A tyrosine on one of the target's helices lay at the heart of the binding site, with four side chains of the starting binder gathered around it. The target was a putative zinc ribbon domain-containing protein from Enterobacterales, and its partner was a helical minibinder of 77 residues.

Target sequence: MSQHEQFCQACGMPMSAPDAHSASDKYCAYCSDSNGNLKPWEEAVSGLANFLDSWQKVGPEEAQKRAKRYLTAMPAWAHKADE

Starting binder: MVLEFKRKALEVIDEVRKKRMSPKQKREKAQEFMIENSKIIGMLSFSEHKIFLLAVVSIVAADSEEDEIVRQFKNAQ

The predicted pose of the binder on its target:
């Protein structure tokens, strides 16, 4: 628990980052809504896939695959690995 | 610090490939890697965080059919 409070449990962003500030102790501002609730899975995948594709340039299908693999390694999304 | 981080990640990638770990085992290994290196991860710059993201993807996707992911990680700056 305390070690995971050093970074966002949904995306790995350091919680100390200026833009990470949120209503949640577990999820950064990029991964949560204004109430601190975790965003929907589909939104997280789409956002990360777009970010990965912007600098890896692997195409939308591969970027989505990588985003899902990355996110299911995070504590917040580990349950999605069964899907 | 980045070179040490990359070296540690490559060791994990090699381990999961050599042991032919299952997808679940690879995810567990990535979580261990993040926990064991949390201090270094917390000290990375924004551009170095891209390397961290690719390292995690490389661990969970490491097998012979996905060597391109590992190659991209080795070349990432």
């Amino acid at each position: 628990m305390s070690q995971h409070e050093q970074f966002c449990q949904a995306c790995g962003m350091p919680m100390s980052a200026p833009d990470a500030h949120s209503a949640s102790d577990k999820y950064c501002a990029y991964c949560s809504d204004s109430n601190g609730n975790l965003k929907p899975w589909e939104e997280a995948v789409s956002g990360l896939a777009n970010f990965l594709d912007s600098w890896q340039k692997v195409g939308p299908e591969e970027a989505q695959k990588r985003a899902k693999r990355y996110l299911t390694a995070m504590p917040a999304w580990a349950h999605k690995a069964d899907e | 610090m980045v070179l040490e981080f990359k070296r540690k990640a490559l060791e994990v990638i090699d381990e999961v490939r050599k042991k032919r770990m299952s997808p679940k085992q690879k995810r567990e290994k990535a979580q261990e890697f993040m926990i064991e290196n949390s201090k270094i991860i917390g000290m990375l710059s924004f551009s170095e965080h891209k390397i961290f993201l690719l390292a995690v993807v490389s661990i969970v996707a490491a097998d012979s059919e996905e060597d391109e992911i590992v190659r991209q990680f080795k070349n990432a700056q």

All structures and binding effects described here were computed, not observed in an experiment.

That tyrosine, target Y70, met the binder's third helix, as did target P14, F51 and W55. The binder's second helix reached target F7 and the stretch from T72 to M74, while its fourth touched target R66. Each step was compared with the current lead, the best design up to that point.

## Step 1: F52Y

With F52Y in place, the binder was predicted to bind about as before. In helix 3, F52 had rested against target G12 and Y70. Tyrosine, which adds a hydroxyl to the ring, kept only the G12 contact and gained no hydrogen bond. The starting design remained the current lead.

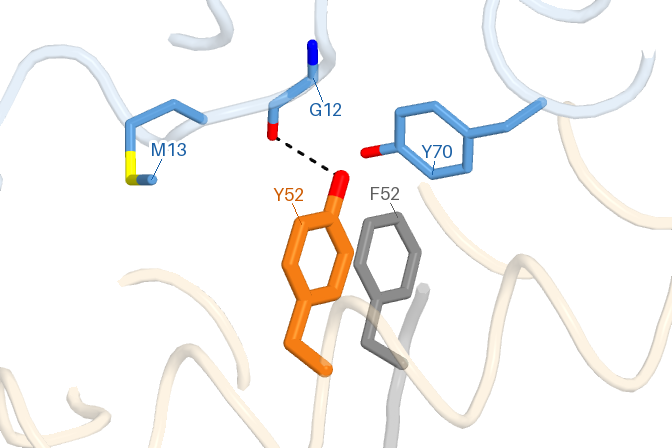
F52Y, with the old side chain in gray, the new one in orange and target G12, M13 and Y70 in blue. Only one of the repeated predictions is pictured each time, with dashes for its possible hydrogen bonds; the text goes by what most predictions agree on, which may be fewer bonds.

## Step 2: E48D+H49W

The binder was altered by E48D+H49W, and its modelled grip tightened greatly. In helix 3, H49 had touched only target P14. Tryptophan spread across the target's C11 to P14 loop, reached F51 and hydrogen-bonded to the backbone of C11 and G12. Binder F46 also gained a contact with target F51.

Position 48 made no lasting contact either way, so the larger ring was the likelier cause, though this step alone could not separate the two. Both mutations were carried forward.

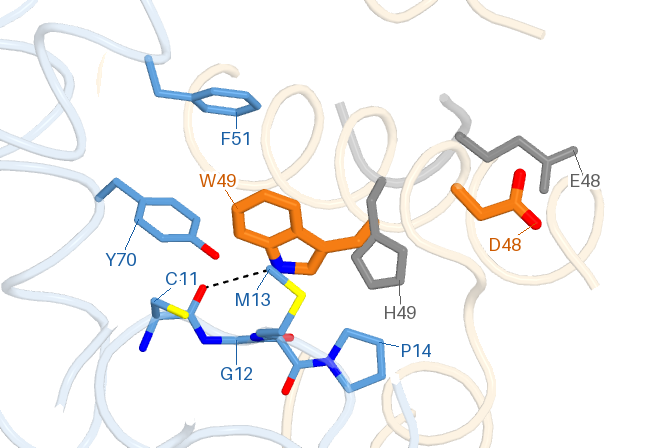
E48D+H49W, shown with target C11 to P14, F51 and Y70.

## Step 3: S38I

In silico, the S38I variant's affinity declined relative to the current lead. The helix 2 serine had lain against target F7. Isoleucine touched Q6 as well, but binder F52 lost target Y70. The branched side chain may have nudged the binder out of position, and serine was kept.

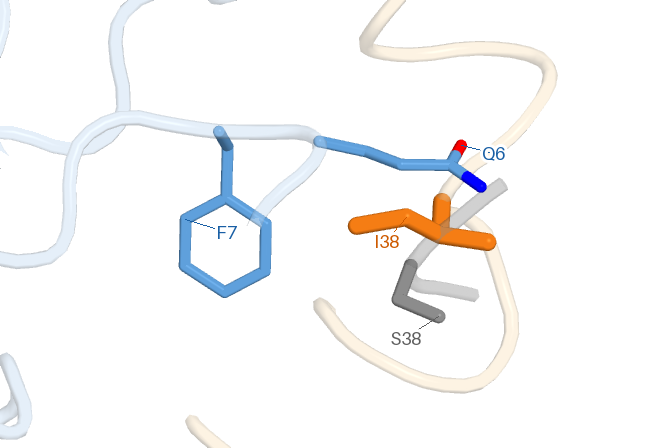
S38I beside target Q6 and F7.

## Step 4: I41Y

With I41Y, the binder was expected to bind far less tightly. Tyrosine preserved this helix 2 position's contact with target F7, reached G12 and P14, and hydrogen-bonded to the G12 backbone. However, binder W49 lost its bond to target C11, and binder M34 and F52 also lost contacts. The new ring probably intruded on a loop that W49 already served, and it was dropped.

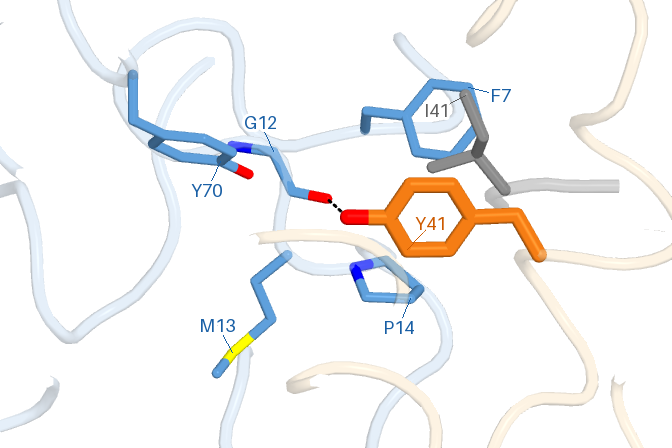
I41Y with target F7, G12, M13, P14 and Y70.

## Step 5: I51V

The I51V variant was assessed next, and its computed binding was on par with the current lead's. I51, in helix 3, had only grazed target W55, and valine made no persistent contact. Removing a carbon at the margin seemed to matter little, and the lead was unchanged.

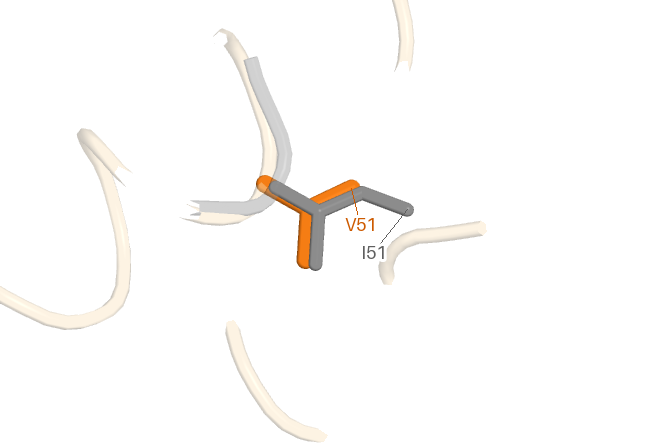
I51V, with no target residue near enough to be drawn.

## Step 6: R27H+V56L

The model indicated that R27H+V56L weakened the interface. In helix 2, histidine kept arginine's contacts with target T72 and A81, adding A73 and a hydrogen bond to T72. In helix 3, leucine stayed on target Y70 and also reached A73. Meanwhile, binder M34 lost target A73, and binder W49 its bond to target C11. Crowding near A73 was plausible, but neither mutation could be blamed alone, and neither was kept.

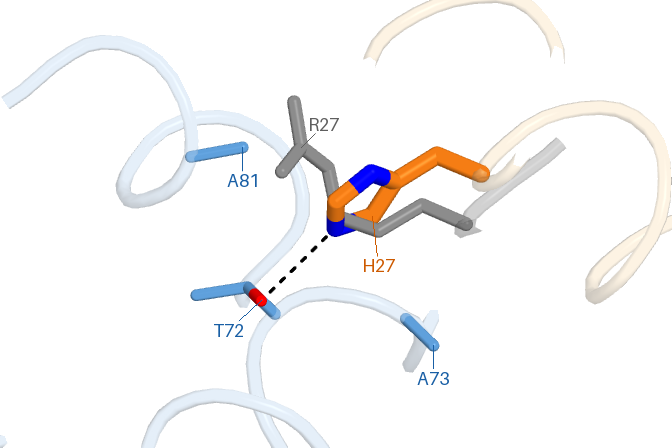
R27H near target T72, A73 and A81.

## Step 7: A62E

Once A62E was introduced, the binder was predicted to bind more tightly. Alanine in this binder loop had made no regular contact, whereas glutamate formed salt bridges with target K65 and R69. Pairing with that basic patch apparently outweighed a new approach of like charges, binder E65 and the target's own E62. This variant became the current lead.

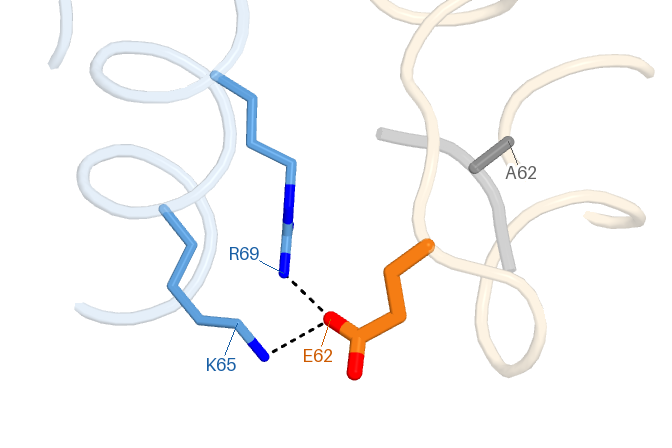
A62E with target K65 and R69, the old binder overlaid on the new pose.

## Step 8: W49H

The binder received W49H, which sharply loosened its modelled grip. Histidine still hydrogen-bonded to the target backbone, at G12 and M13, but lacked tryptophan's contacts with C11 and F51. Because binder D48 was still present, this pointed to tryptophan as the source of the gain in step 2, probably through its broader surface. W49 stayed.

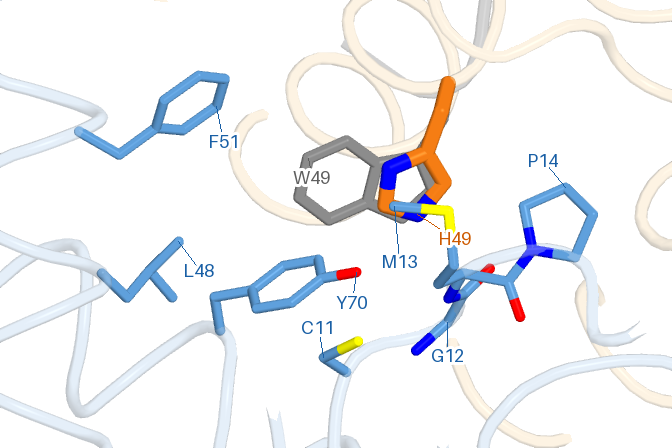
W49H among target C11 to P14, L48, F51 and Y70.

## Step 9: L54F+E62L

The computed affinity of L54F+E62L fell far below that of the current lead. In helix 3, phenylalanine touched target W55 and Q56, just as leucine had. At binder position 62, the salt bridges to target K65 and R69 vanished, although binder D63 picked up R69. The lost charge probably contributed, but any cost of the bulkier ring could not be separated from it. The pair was discarded.

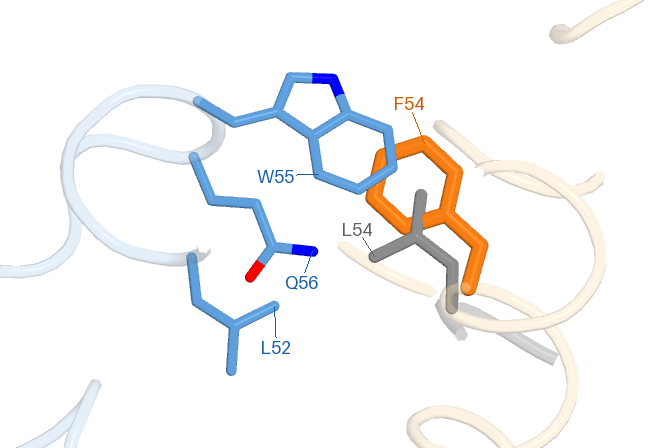
L54F beside target L52, W55 and Q56.

## Step 10: F46S+L53I

With F46S+L53I, much weaker binding was expected. F46, in helix 3, had covered target M13 and F51, and serine held neither. Isoleucine at 53 retained leucine's contacts with target F51 and Y70. The missing aromatic ring was the more visible loss, though the change in branching might also have mattered. Neither mutation was carried forward.

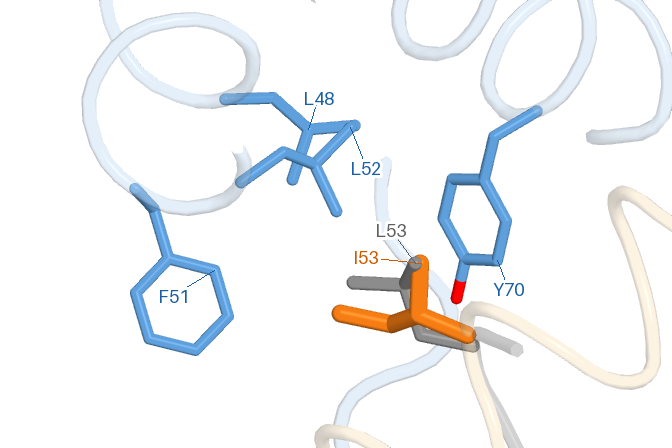
L53I with target L48, F51, L52 and Y70.

## Step 11: F46A

When F46A was assessed, its predicted binding was far weaker than the current lead's. Alanine merely brushed target M13 and A17, leaving the phenylalanine's packing on M13 and F51 unreplaced. Binder W49 also lost its bond to target G12. This single change suggested that F46 both buried hydrophobic surface and steadied its neighbour, and F46 was retained.

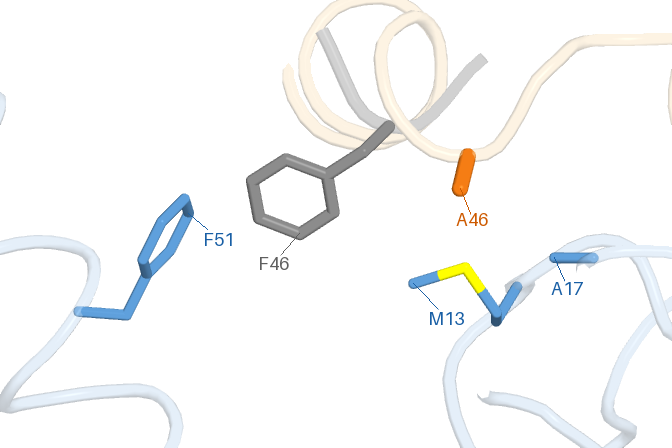
F46A near target M13, A17 and F51.

## Step 12: Q31R

According to the model, Q31R strengthened the interface. The helix 2 glutamine had only skimmed target T72, A73 and A78, while arginine hydrogen-bonded to the backbone of T72 and A73. Its longer reach and multiple donors likely suited the carbonyl oxygens there. Q31R joined the current lead.

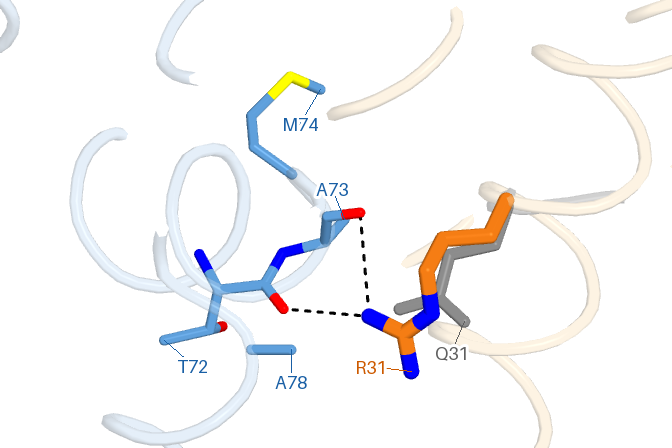
Q31R with target T72, A73, M74 and A78.

## Step 13: F46S+W49H

Carrying F46S+W49H, the binder was predicted to bind far more loosely. Serine found a hydrogen bond to target D19, and histidine bonded to the backbone of target C11 and M13, but both positions lost target F51. Polar contacts seemed a poor exchange for aromatic packing, and the lead stood.

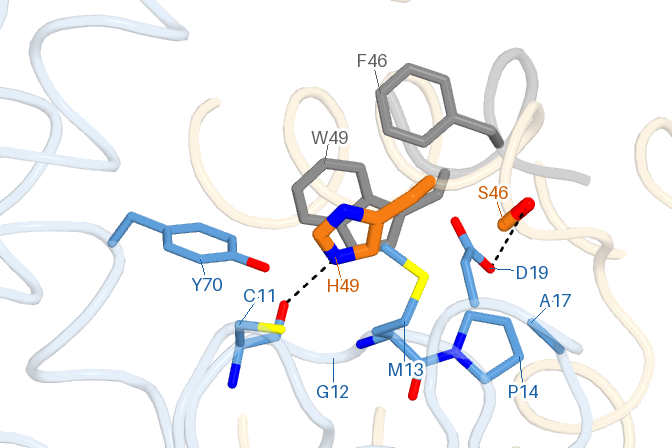
F46S+W49H with target C11 to P14, A17, D19 and Y70.

## Step 14: W49H

W49H was made alone, now in the binder carrying R31, and the computed grip loosened greatly. As in step 8, histidine bonded to the backbone of target G12 and M13 without reaching F51. Binder F46 lost target F51 too, and binder R31 lost its bond to target A73. Ring size again seemed important, and tryptophan was kept.

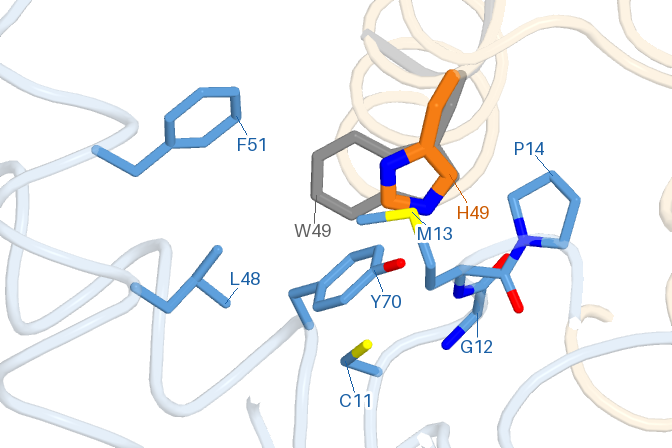
W49H beside the target's C11 to P14 loop, L48, F51 and Y70.

## Step 15: V57L

In silico, V57L lowered affinity relative to the current lead. Both side chains sat against target R66 and Y70 from helix 3, so the local contacts did not explain the decline. Farther along the helix, binder F46, W49 and L53 each lost an interaction, hinting that the longer leucine shifted its seating. Valine remained.

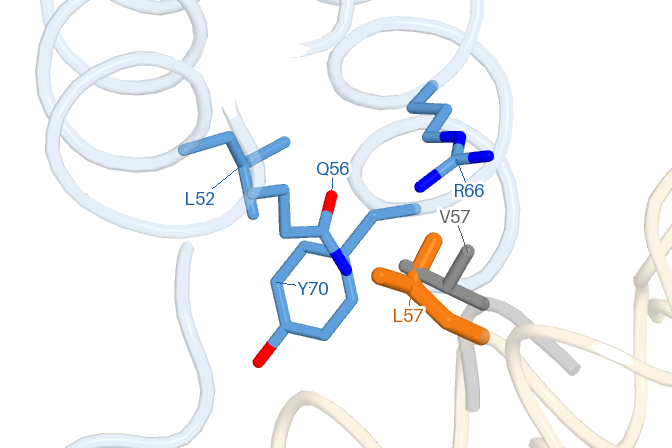
V57L among target L52, Q56, R66 and Y70.

## Step 16: Q72R

With Q72R, the binder was expected to bind about as tightly. The helix 4 glutamine had hydrogen-bonded to target R66. Arginine bonded to target Q56 instead and brought its positive charge near R66, which gained a salt bridge to binder E68. Gains and costs may have cancelled, and the mutation was not adopted.

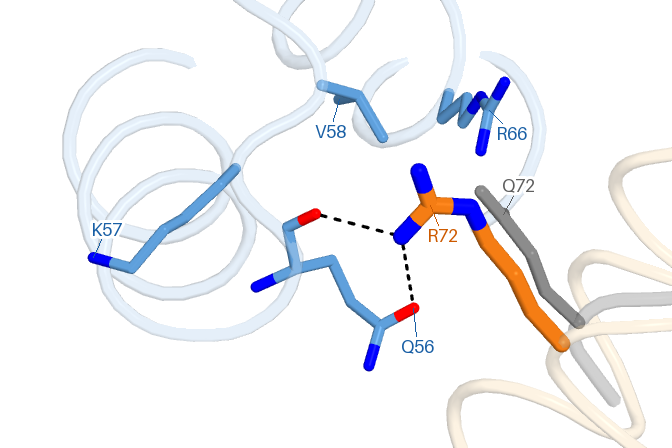
Q72R with target Q56, K57, V58 and R66.

## Step 17: F46S

F46S was assessed by itself, and its modelled binding was far weaker than the current lead's. Serine gave up the packing on target M13 and F51 for glancing contacts with M13, A17 and D19. Binder W49 also lost target P14 and its bond to G12. Removing this ring could therefore have sufficed for the drop in step 10, leaving the effect of L53I unknown. F46 stayed.

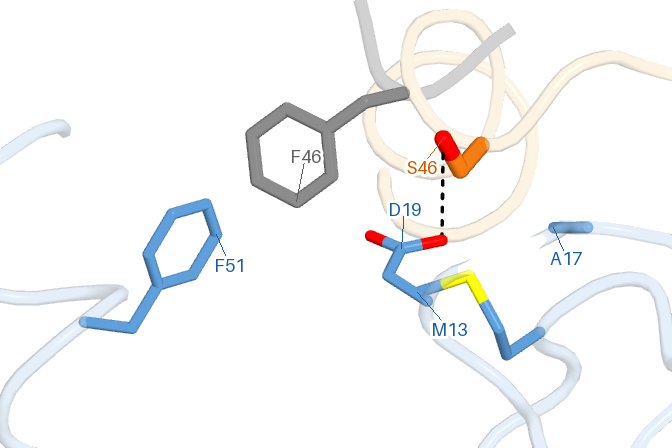
F46S near target M13, A17, D19 and F51.

## The resulting design

The best design overall came from step 12 and carried Q31R+E48D+H49W+A62E. It was predicted to bind far better than the start, with a confidently modelled interface.

Final binder: MVLEFKRKALEVIDEVRKKRMSPKQKREKAREFMIENSKIIGMLSFSDWKIFLLAVVSIVAEDSEEDEIVRQFKNAQ

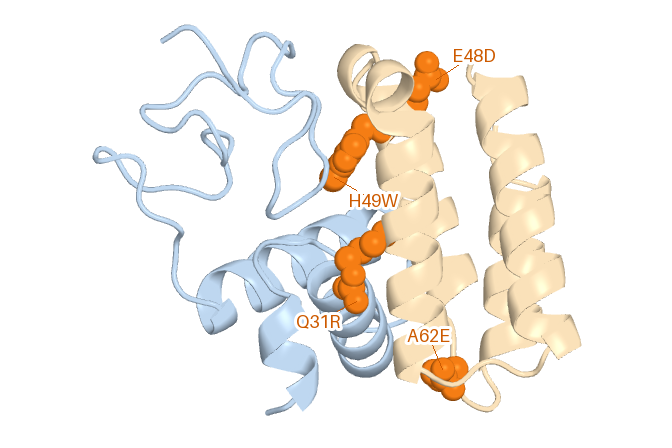
The final complex, with the target in pale blue, the binder in pale orange and the side chains that differ from the start as orange spheres.

## What this target wants from a binder

Above all, the predictions favored large aromatic side chains against the target's C11 to P14 loop and F51: tryptophan at binder position 49, combining broad packing with backbone hydrogen bonds, and phenylalanine at 46. Hydrophobic binder residues F52, L53, V56 and V57 continued that face around target Y70.

At the edges, the predictions favored a long hydrogen-bond donor, arginine, at binder position 31 for the backbone of target T72 and A73. They also favored glutamate at binder position 62, near target K65 and R69, although in the final model the salt bridge to R69 came from neighbouring binder D63.

The changes to avoid, by these predictions, were shrinking binder residues 46 or 49, even in exchange for a hydrogen bond, and adding bulk at 38, 41 or 57. A larger side chain often made new contacts of its own while existing ones were lost elsewhere, so each mutation had to be judged across the whole interface.